# Editing a minibinder against 5-formyltetrahydrofolate cyclo-ligase

Target sequence: MSTKELLRNKYLDIRAGFSTEKIVEISREIKDHFFKLGIVEKSQNFLLYHSFGKEIITHELIEGLYEREKDVYLPYVVKEEKALKISKLGKDDPMVAGVFGIKEPLKKEDIPANRMDIIVVPGLLFDKNGYRIGYGGGYYDRLLKRIEDRIITIGLCFEDFLQESLPVEEYDIPVKIIISEKRVLYVGGGEY

Starting binder sequence: SVEEIFQRLRELIERIKNGDDSAVAEFVDLINENMPSFTDEEQARAYRYLYQAYRYYLESEPR

Modelled complex:
């Protein structure tokens, strides 16, 4: 079993034991940090995952972006292409339960990732260099590899799941900012 | 029974791992139907299975 698999199994077990109340409480602290970022205030186009299970909850982030008149985009998996595609989601636009019940826009578009200002990237674990362990399959790494450097990538992480370093493979693409319930970490030390 | 539900979930996870994407709908339905009646420990176990199933789905090739 690889080092990544051992870490994944350990932290999945820990996370599975978190109460709904704990996840909601942490997610709200992360939301507070997120909306205090100057880069979030001055950005317009946001790609966010729609959380499910025991993930850090993004639903109130999405609602907060609508309240601030920002444009929200969701990904959906196109397994045949091993790719994430992007659709815009207006505040009142219908969603459907996709595979695994993960909400995605009813209307399917193929909006270029380079249209985004900010991309919120899911993960189980992050490290202080911005690398993550997620679901595998490389879907976000392939998306992130082709985006312009101006686009800000943000990982959301439980503080206790923030690692000093993770195993890194050649194709792994780090995020630029990590937000936990306790802090905002700028990878490389600078603000954006 | 609860153990029969988890046995079925494990069978469905194995099918998803092997690229049988038709198992996903049954897996999700079984989780959603039973999650409200699960104890906290059973819910934790079900969420671990949900994450594993989704990971296998993303990594597998369709049959």
């Amino acid at each position: 079993m690889s080092t990544k698999e051992l870490l994944r199994n350990k932290y999945l077990d820990i996370r599975a034991g978190f109460s709904t109340e704990k996840i909601v409480e942490i997610s709200r602290e992360i939301k507070d940090h997120f909306f205090k970022l100057g880069i979030v205030e001055k950005s317009q186009n946001f790609l966010l995952y729609h959380s499910f299970g025991k993930e850090i909850i993004t639903h109130e982030l999405i609602e907060g972006l609508y309240e601030r008149e920002k444009d929200v985009y969701l990904p959906y998996v196109v397994k045949e292409e091993k790719a994430l595609k992007i659709s815009k989601l207006g505040k009142d636009d219908p969603m459907v339960a996709g595979v695994f019940g993960i909400k995605e826009p009813l209307k399917k578009e193929d909006i270029p990732a380079n249209r985004m200002d900010i991309i919120v990237v899911p993960g189980l674990l992050f490290d202080k260099n911005g690398y993550r362990i997620g679901y595998g399959g490389g879907y976000y790494d392939r998306l992130l590899k082709r985006i312009e450097d101006r686009i800000i990538t943000i990982g959301l992480c439980f503080e206790d799941f923030l690692q000093e370093s993770l195993p890194v493979e050649e194709y792994d693409i780090p995020v630029k900012i990590i937000i936990s319930e306790k802090r905002v970490l700028y990878v490389g030390g600078g603000e954006y | 029974s609860v153990e029969e539900i988890f046995q079925r979930l494990r069978e469905l996870i194995e099918r998803i791992k092997n690229g049988d994407d038709s198992a996903v709908a049954e897996f999700v339905d079984l989780i959603n139907e039973n999650m409200p009646s699960f104890t906290d420990e059973e819910q934790a176990r079900a969420y671990r299975y949900l994450y594993q199933a989704y990971r296998y789905y993303l990594e597998s090739e369709p049959r």

The target was 5-formyltetrahydrofolate cyclo-ligase from a Halanaerobiaceae bacterium, and the binder was a 63-residue minibinder. The site on the target included a largely hydrophobic patch (Phe52, Val99, Phe100, Ile102 and Tyr135), an N-terminal helix bearing Glu5, Arg8, Leu12 and Asp13, and the positively charged Lys79. The binder made most of its contacts through helix 3, with help from helix 2 and its C-terminal tail.

All structures and binding effects described here were computed, and none was measured. Each round edited the working design, meaning the best design up to that point.

## The patch around the target's Phe100

Round 1 changed the binder's phenylalanine 27 to methionine and glutamate 61 to aspartate, which was predicted to leave a poorer binder than the starting design. Phe27 had rested against the target's Phe100, whereas Met27 found no lasting partner, and the binder's Leu50 lost touch with the target's Phe52. Asp61 formed a salt bridge with the target's Lys82, which Glu61 had only grazed. The lost packing may have outweighed the new charge pair, but the edits were not separated. Neither was kept.

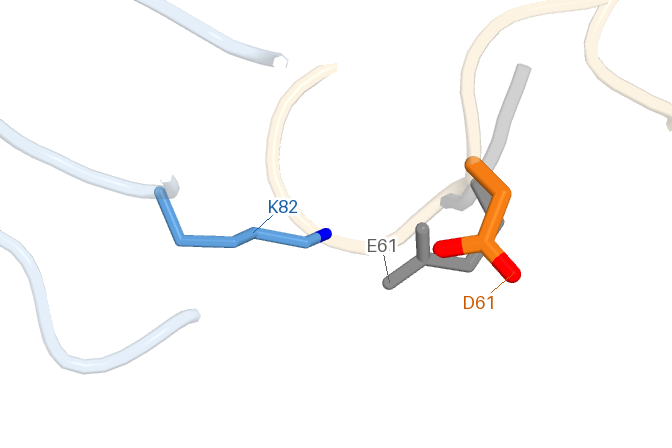
Glutamate 61 to aspartate beside the target's Lys82, with the old side chain in gray, the new one in orange and the target in blue. The close-ups each come from a single predicted structure, whose polar contacts are dashed; the text goes by what most predictions agree on, which may be fewer bonds.

In round 2, phenylalanine 27 to tyrosine and alanine 53 to isoleucine greatly loosened predicted binding, and both were dropped. The original residues had each touched the target's Phe100, and the variant could not be placed reliably on the target. A branched isoleucine may have been too bulky for a space that suited alanine's methyl group, although the tyrosine could also have contributed.

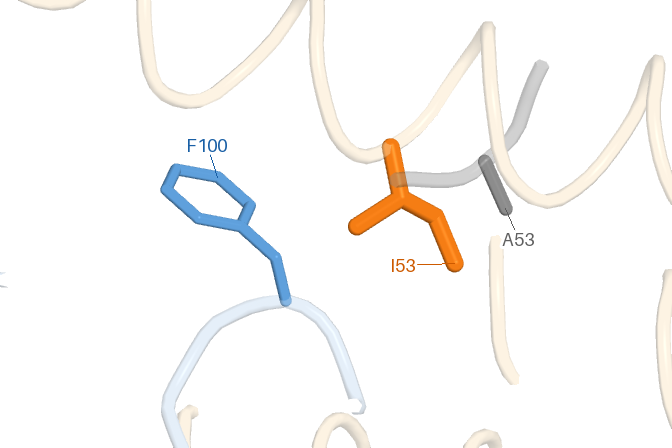
Alanine 53 to isoleucine, with the target's Phe100.

## The target's N-terminal helix and the aromatic residues nearby

With arginine 48 to phenylalanine and arginine 55 to valine in round 3, computed binding went up. Arg48 had formed a salt bridge with the target's Asp13, while Phe48 lay across the target's Asn9, Leu12 and Asp13. Arg55 had paired with the target's Glu5 but also sat near the like charge of its Arg8. Val55 still packed against the target's Arg8 and Tyr135, without that repulsion. The binder's Tyr51 also shifted its hydrogen bonding from the backbone of the target's Gly134 to that of Phe52 and Lys54.

Nonpolar packing seemed to suit this helix despite its charges, though neither edit could be credited alone. Both entered the working design.

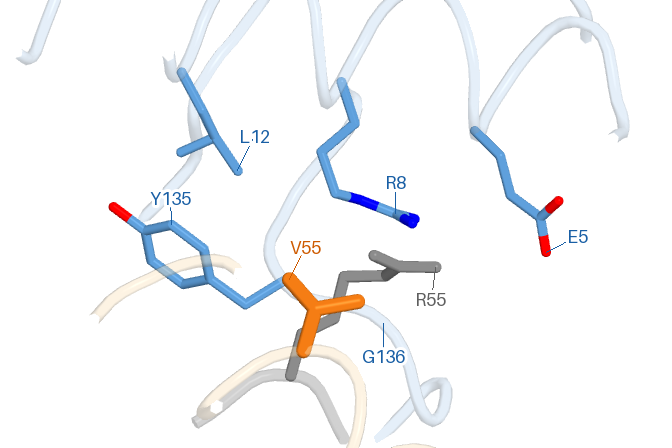
Arginine 55 to valine, with the target's Glu5, Arg8, Leu12, Tyr135 and Gly136.

Predicted binding after round 4, leucine 58 to methionine, was about the same. Leu58 had touched the target's Tyr135 and Tyr139, and Met58 retained only Tyr139. Another hydrophobic side chain of similar size was apparently tolerated but offered no advantage, so leucine stayed.

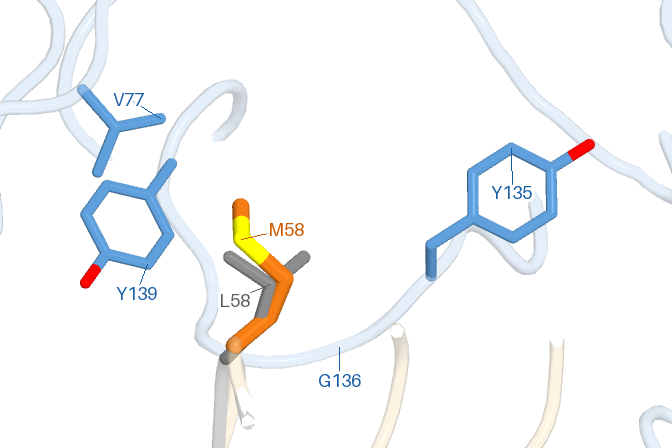
Leucine 58 to methionine, with the target's Val77, Tyr135, Gly136 and Tyr139.

After phenylalanine 27 to tyrosine alone in round 5, the binder showed a loss in predicted affinity. Unlike Phe27, Tyr27 held no steady contact with the target's Phe100. The only chemical difference was a hydroxyl, which may have been hard to accommodate in these nonpolar surroundings. Phenylalanine was retained.

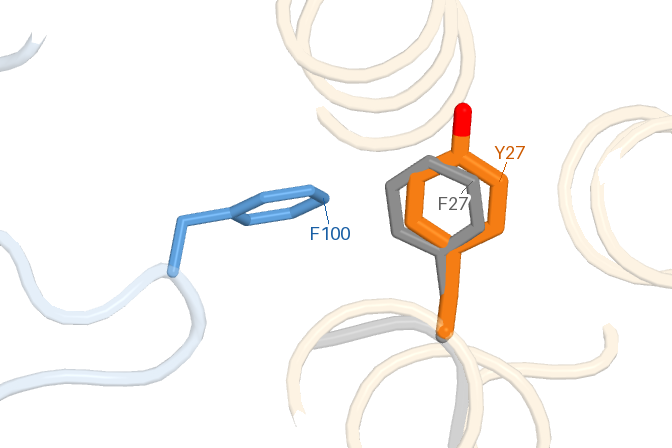
Phenylalanine 27 to tyrosine, with the target's Phe100.

Round 6, tyrosine 51 to aspartate with valine 55 to tyrosine, was expected to make the binder stick about as before. Tyr51 had contacted the target's Leu12, Arg15, Phe52, Glu55 and Tyr135, besides hydrogen bonding to its backbone. Asp51 kept Leu12 and formed a salt bridge with Arg15. Tyr55 preserved valine's contacts, hydrogen bonded to the target's Arg8 and reached its Gly136. Meanwhile the binder's Glu59 left the target's Arg8 and Glu5 for a hydrogen bond to the backbone of Gly137. Gains and losses plausibly cancelled, and the edits were not adopted.

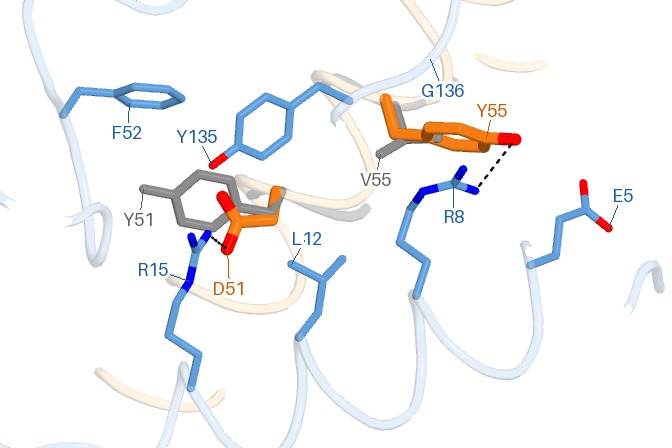
Tyrosine 51 to aspartate and valine 55 to tyrosine, with target residues including Arg8, Leu12, Arg15 and Tyr135.

## Around the target's Lys79

In round 7, tyrosine 57 to glycine was predicted to leave a far poorer binder. Tyr57 had lain against the target's Lys79, Val99 and Phe100, with a backbone hydrogen bond to Lys79. The variant had no dependable binding pose and was discarded. Glycine removed a ring that spanned two parts of the site, and its flexibility may also have weakened helix 3.

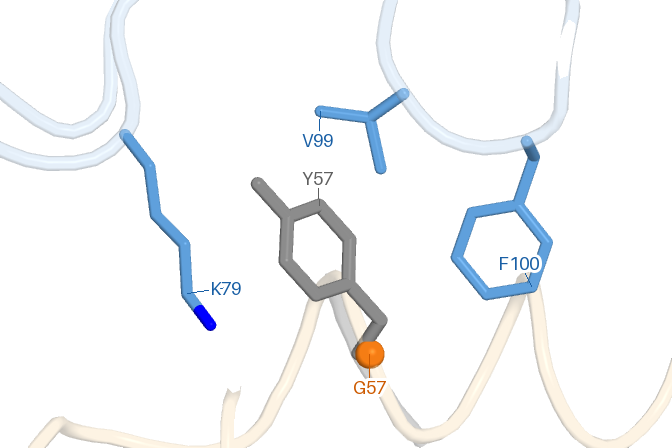
Tyrosine 57 to glycine, laid onto the earlier design's pose, with the target's Lys79, Val99 and Phe100.

Introduced in round 8, serine 60 to glycine loosened modelled binding. Ser60, in the binder's tail, had hydrogen bonded to the target's Lys79, which Gly60 hardly reached. Losing that bond, perhaps along with some order in the tail, was the likely cost. Serine stayed.

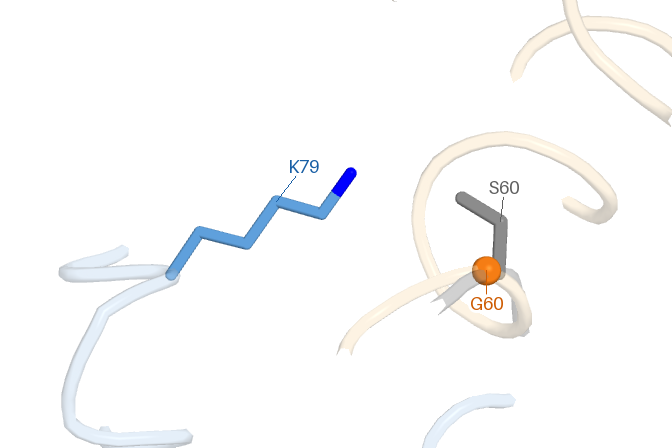
Serine 60 to glycine, with the target's Lys79.

## Helix 3 against the target's Phe52 loop and its neighbours

When round 9 applied tyrosine 51 to isoleucine, predicted binding went down. Ile51 still packed against the target's Leu12, Phe52 and Tyr135, but it lost Arg15 and Glu55 and could not hydrogen bond to the target backbone at Phe52 and Lys54. It appeared to give up polar contacts with nothing to compensate, and it was not kept.

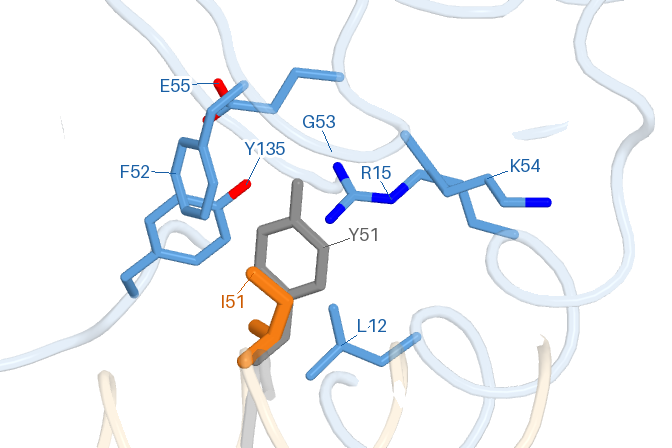
Tyrosine 51 to isoleucine, with target residues including Leu12, Arg15, Phe52, Lys54 and Glu55.

Computed binding after round 10, tyrosine 54 to phenylalanine with valine 55 to proline, was much weaker. The binder's Tyr54 had sat among the target's Phe52, Phe100, Ile102 and Tyr135, and its Val55 against the target's Arg8 and Tyr135. No trustworthy pose emerged, and the pair was dropped. Proline was the likelier cause, since it breaks a helix's backbone hydrogen bonding, but the missing hydroxyl was not tested separately.

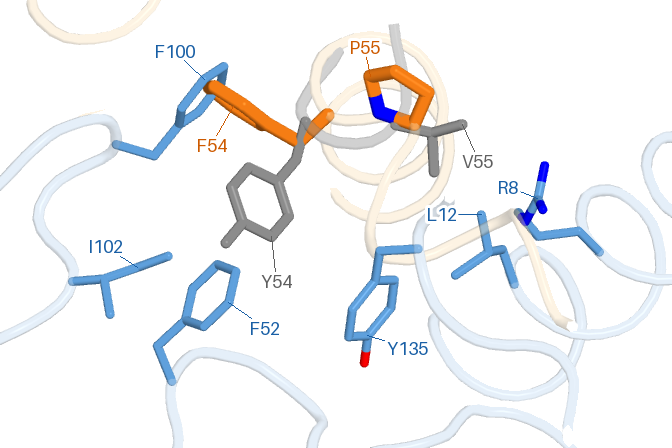
Tyrosine 54 to phenylalanine and valine 55 to proline, laid onto the earlier design's pose, with target residues including Arg8, Phe52, Phe100 and Tyr135.

After alanine 44 to glutamine in round 11, the binder showed a gain in predicted affinity. Ala44 had touched only the target's Ala16. The longer Gln44 kept that contact, reached the target's Gly17, and hydrogen bonded to both the side chain and backbone of its Asp13. The amide probably helped by engaging polar groups that a methyl could not use. Gln44 joined Phe48 and Val55 in the working design.

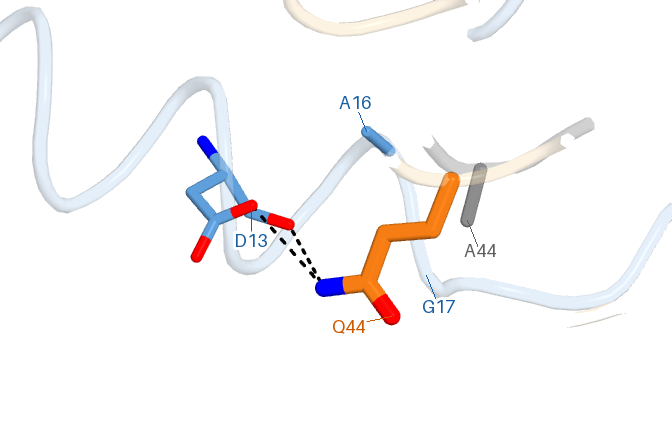
Alanine 44 to glutamine, with the target's Asp13, Ala16 and Gly17.

Round 12, tyrosine 49 to leucine with tyrosine 54 to arginine, was predicted to make the binder stick far less tightly. Position 49 had no consistent target contact before or after. Arg54 kept the tyrosine's packing partners and added a salt bridge to the target's Glu55. However, the binder's Tyr51 lost contact with that glutamate, and its Gln44 lost a hydrogen bond to the target's Asp13. These changes did not readily explain so large a drop. Crowding around the arginine and an effect of Leu49 on the binder's fold were both possible, and neither edit was kept.

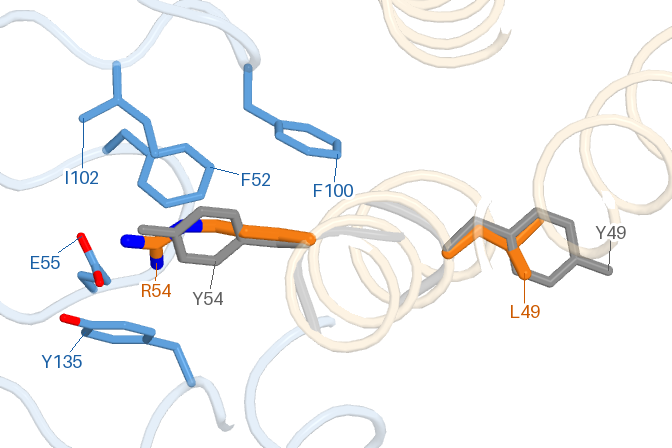
Tyrosine 54 to arginine and tyrosine 49 to leucine, with the target's Phe52, Glu55, Phe100, Ile102 and Tyr135.

In round 13, tyrosine 47 to phenylalanine and proline 62 to glutamine were computed to give a poorer binder. Phe47 still touched the target's Ala16 and Lys54 but lost the tyrosine's contact with Gly53. In the tail, Pro62 had rested on the target's Lys79 and Glu80, which Gln62 only brushed. Either loss could have mattered, and both edits were set aside.

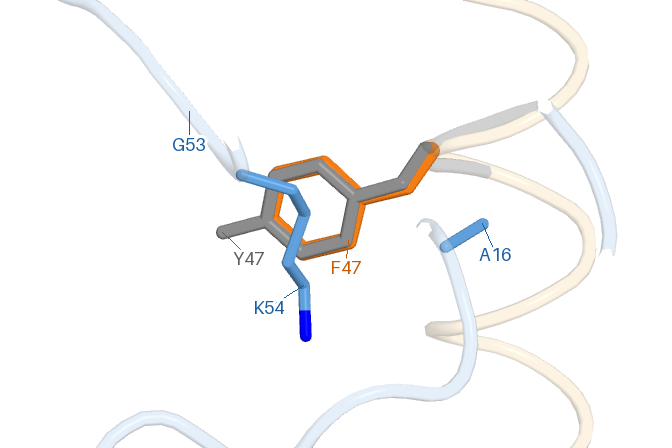
Tyrosine 47 to phenylalanine, with the target's Ala16, Gly53 and Lys54.

## The middle of helix 3 and its target partners

Built into the working design in round 14, alanine 53 to tyrosine sharply loosened predicted binding. Ala53 had sat directly against the target's Phe100, and the variant could not be positioned with confidence. As with isoleucine in round 2, the result suggested too little room for a large side chain. Alanine stayed.

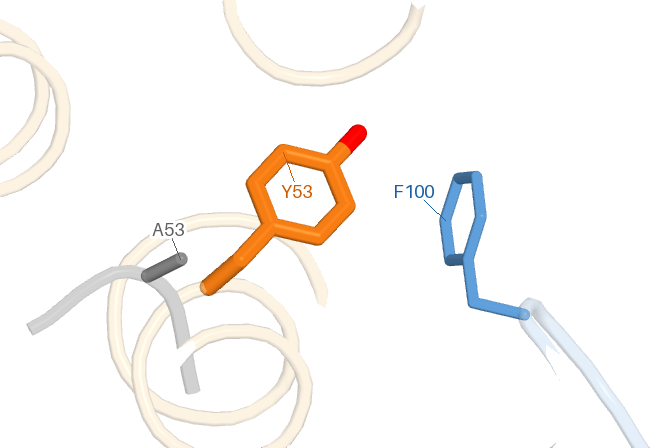
Alanine 53 to tyrosine, with the target's Phe100.

With aspartate 29 to alanine and tyrosine 54 to arginine in round 15, modelled binding went far down. Position 29, on helix 2, made no lasting target contact in either form. Arg54 touched the target's Phe100 and Ile102 but lost Phe52 and Tyr135, and this time formed no salt bridge. The binder's Val24 also lost the target's Val99, and its Gln44 again lost a hydrogen bond to the target's Asp13. An unpaired charge in a hydrophobic patch could have been costly, though a role for Ala29 was not excluded. Both edits were dropped.

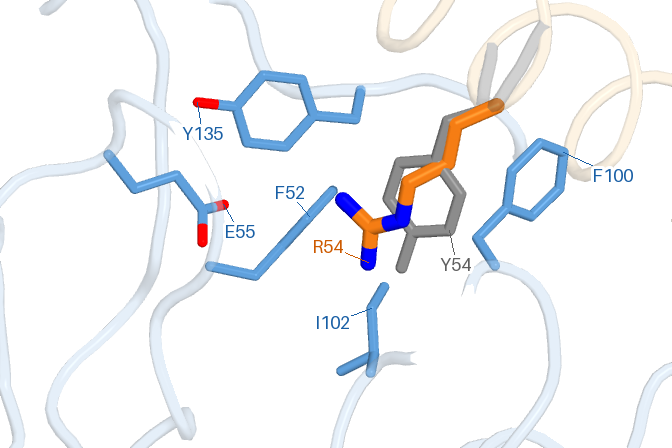
Tyrosine 54 to arginine, with the target's Phe52, Glu55, Phe100, Ile102 and Tyr135.

Predicted binding after round 16, tyrosine 51 to glycine with tyrosine 54 to arginine, was stronger. Gly51 gave up the tyrosine's broad contacts and only grazed the target's Leu12. Arg54 formed a salt bridge with the target's Glu55 and packed against its Phe100 and Tyr135, though no longer Phe52 or Ile102. The binder's Phe27 came away from the target's Phe100, so that contact was evidently dispensable here.

Arg54 had fared badly in both variants that retained Tyr51, one helical turn away. Removing that ring may have given the arginine room to pair favorably with the glutamate. This remained an inference, since neither edit was tried alone. Both were carried forward.

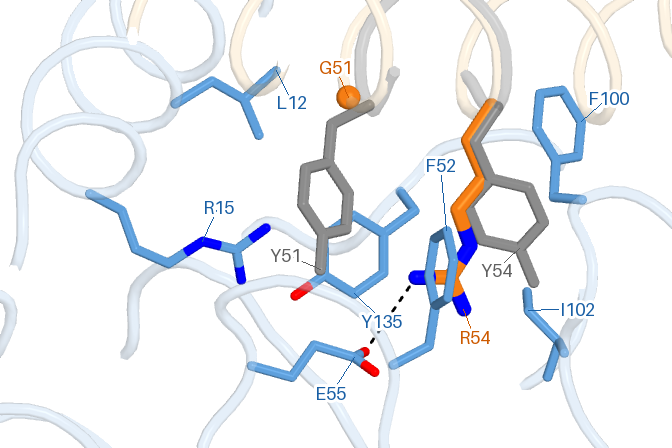
Tyrosine 54 to arginine and tyrosine 51 to glycine, with target residues including Leu12, Phe52, Glu55, Phe100 and Tyr135.

After valine 28 to isoleucine and leucine 50 to glycine in round 17, the binder lost predicted affinity relative to the new working design. Ile28 touched the target's Phe100 as valine had. Leu50 had covered the target's Phe52 and Phe100, whereas Gly50 scarcely reached Phe100. The contacts pointed to the missing leucine as the more probable cause, and neither edit was kept.

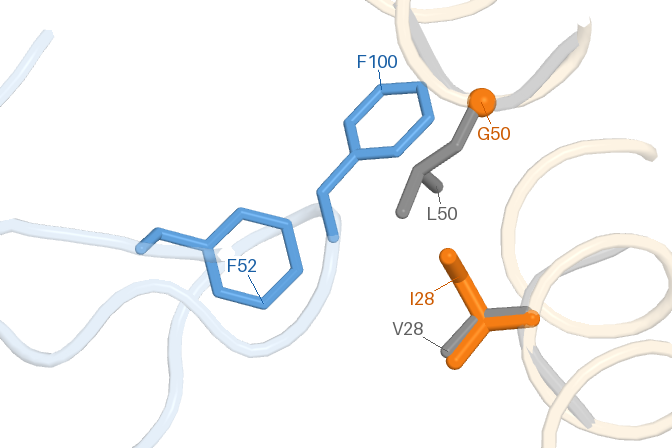
Leucine 50 to glycine and valine 28 to isoleucine, with the target's Phe52 and Phe100.

Round 18, phenylalanine 48 to leucine, was expected to leave the binder sticking much as before. Leu48 kept the contacts with the target's Leu12 and Asp13 and lost Asn9. A hydrophobic side chain seemed sufficient here without being aromatic. The working design retained Phe48.

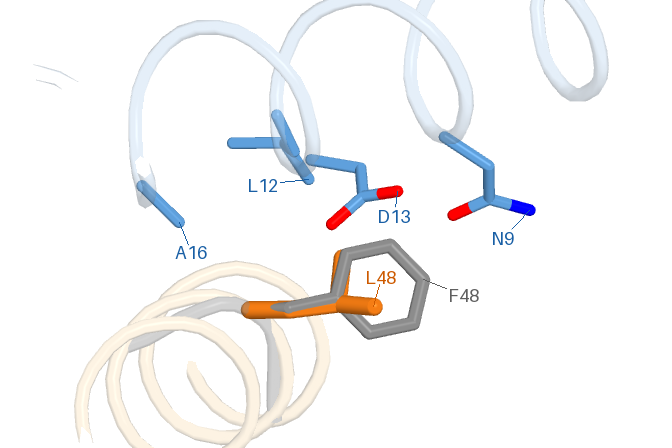
Phenylalanine 48 to leucine, with the target's Asn9, Leu12, Asp13 and Ala16.

## The whole interface

The best design came from round 16 and differed from the start by Gln44, Phe48, Gly51, Arg54 and Val55. It was predicted to bind far better than the starting design, and its interface was modelled with confidence.

Final binder sequence: SVEEIFQRLRELIERIKNGDDSAVAEFVDLINENMPSFTDEEQQRAYFYLGQARVYYLESEPR

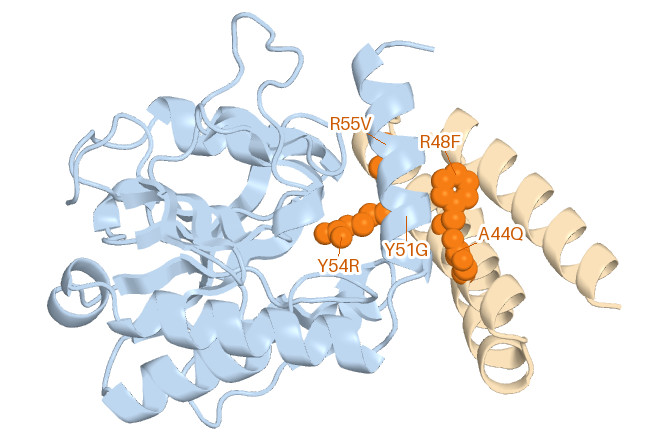
The final complex, with the target in pale blue, the binder in pale orange and the side chains that differ from the start as orange spheres.

The predictions favored a binder that covered the target's Phe100 and its neighbours with nonpolar surface, supplied by Val24, Val28, Leu50, a small Ala53 and the ring of Tyr57. Phenylalanine remained the preferred residue at binder position 27. Along the target's N-terminal helix, they favored a hydrogen-bonding glutamine at binder position 44, phenylalanine or leucine at 48, and an uncharged residue such as valine at 55. Polar contacts completed the interface, with the binder's Asp21 and Ser60 meeting the target's Lys79, Glu59 meeting its Arg8, and Glu61 meeting its Lys82.

Binder positions 51 and 54 were best treated as a pair, since an arginine at 54 reaching the target's Glu55 was favored only alongside glycine at 51. The predictions argued against bulk at 53, tyrosine at 27, isoleucine at 51 and glycine at 57 or 60. On the less direct evidence of paired edits, they also argued against glycine at 50, proline within helix 3 and arginine at 54 beside a tyrosine at 51.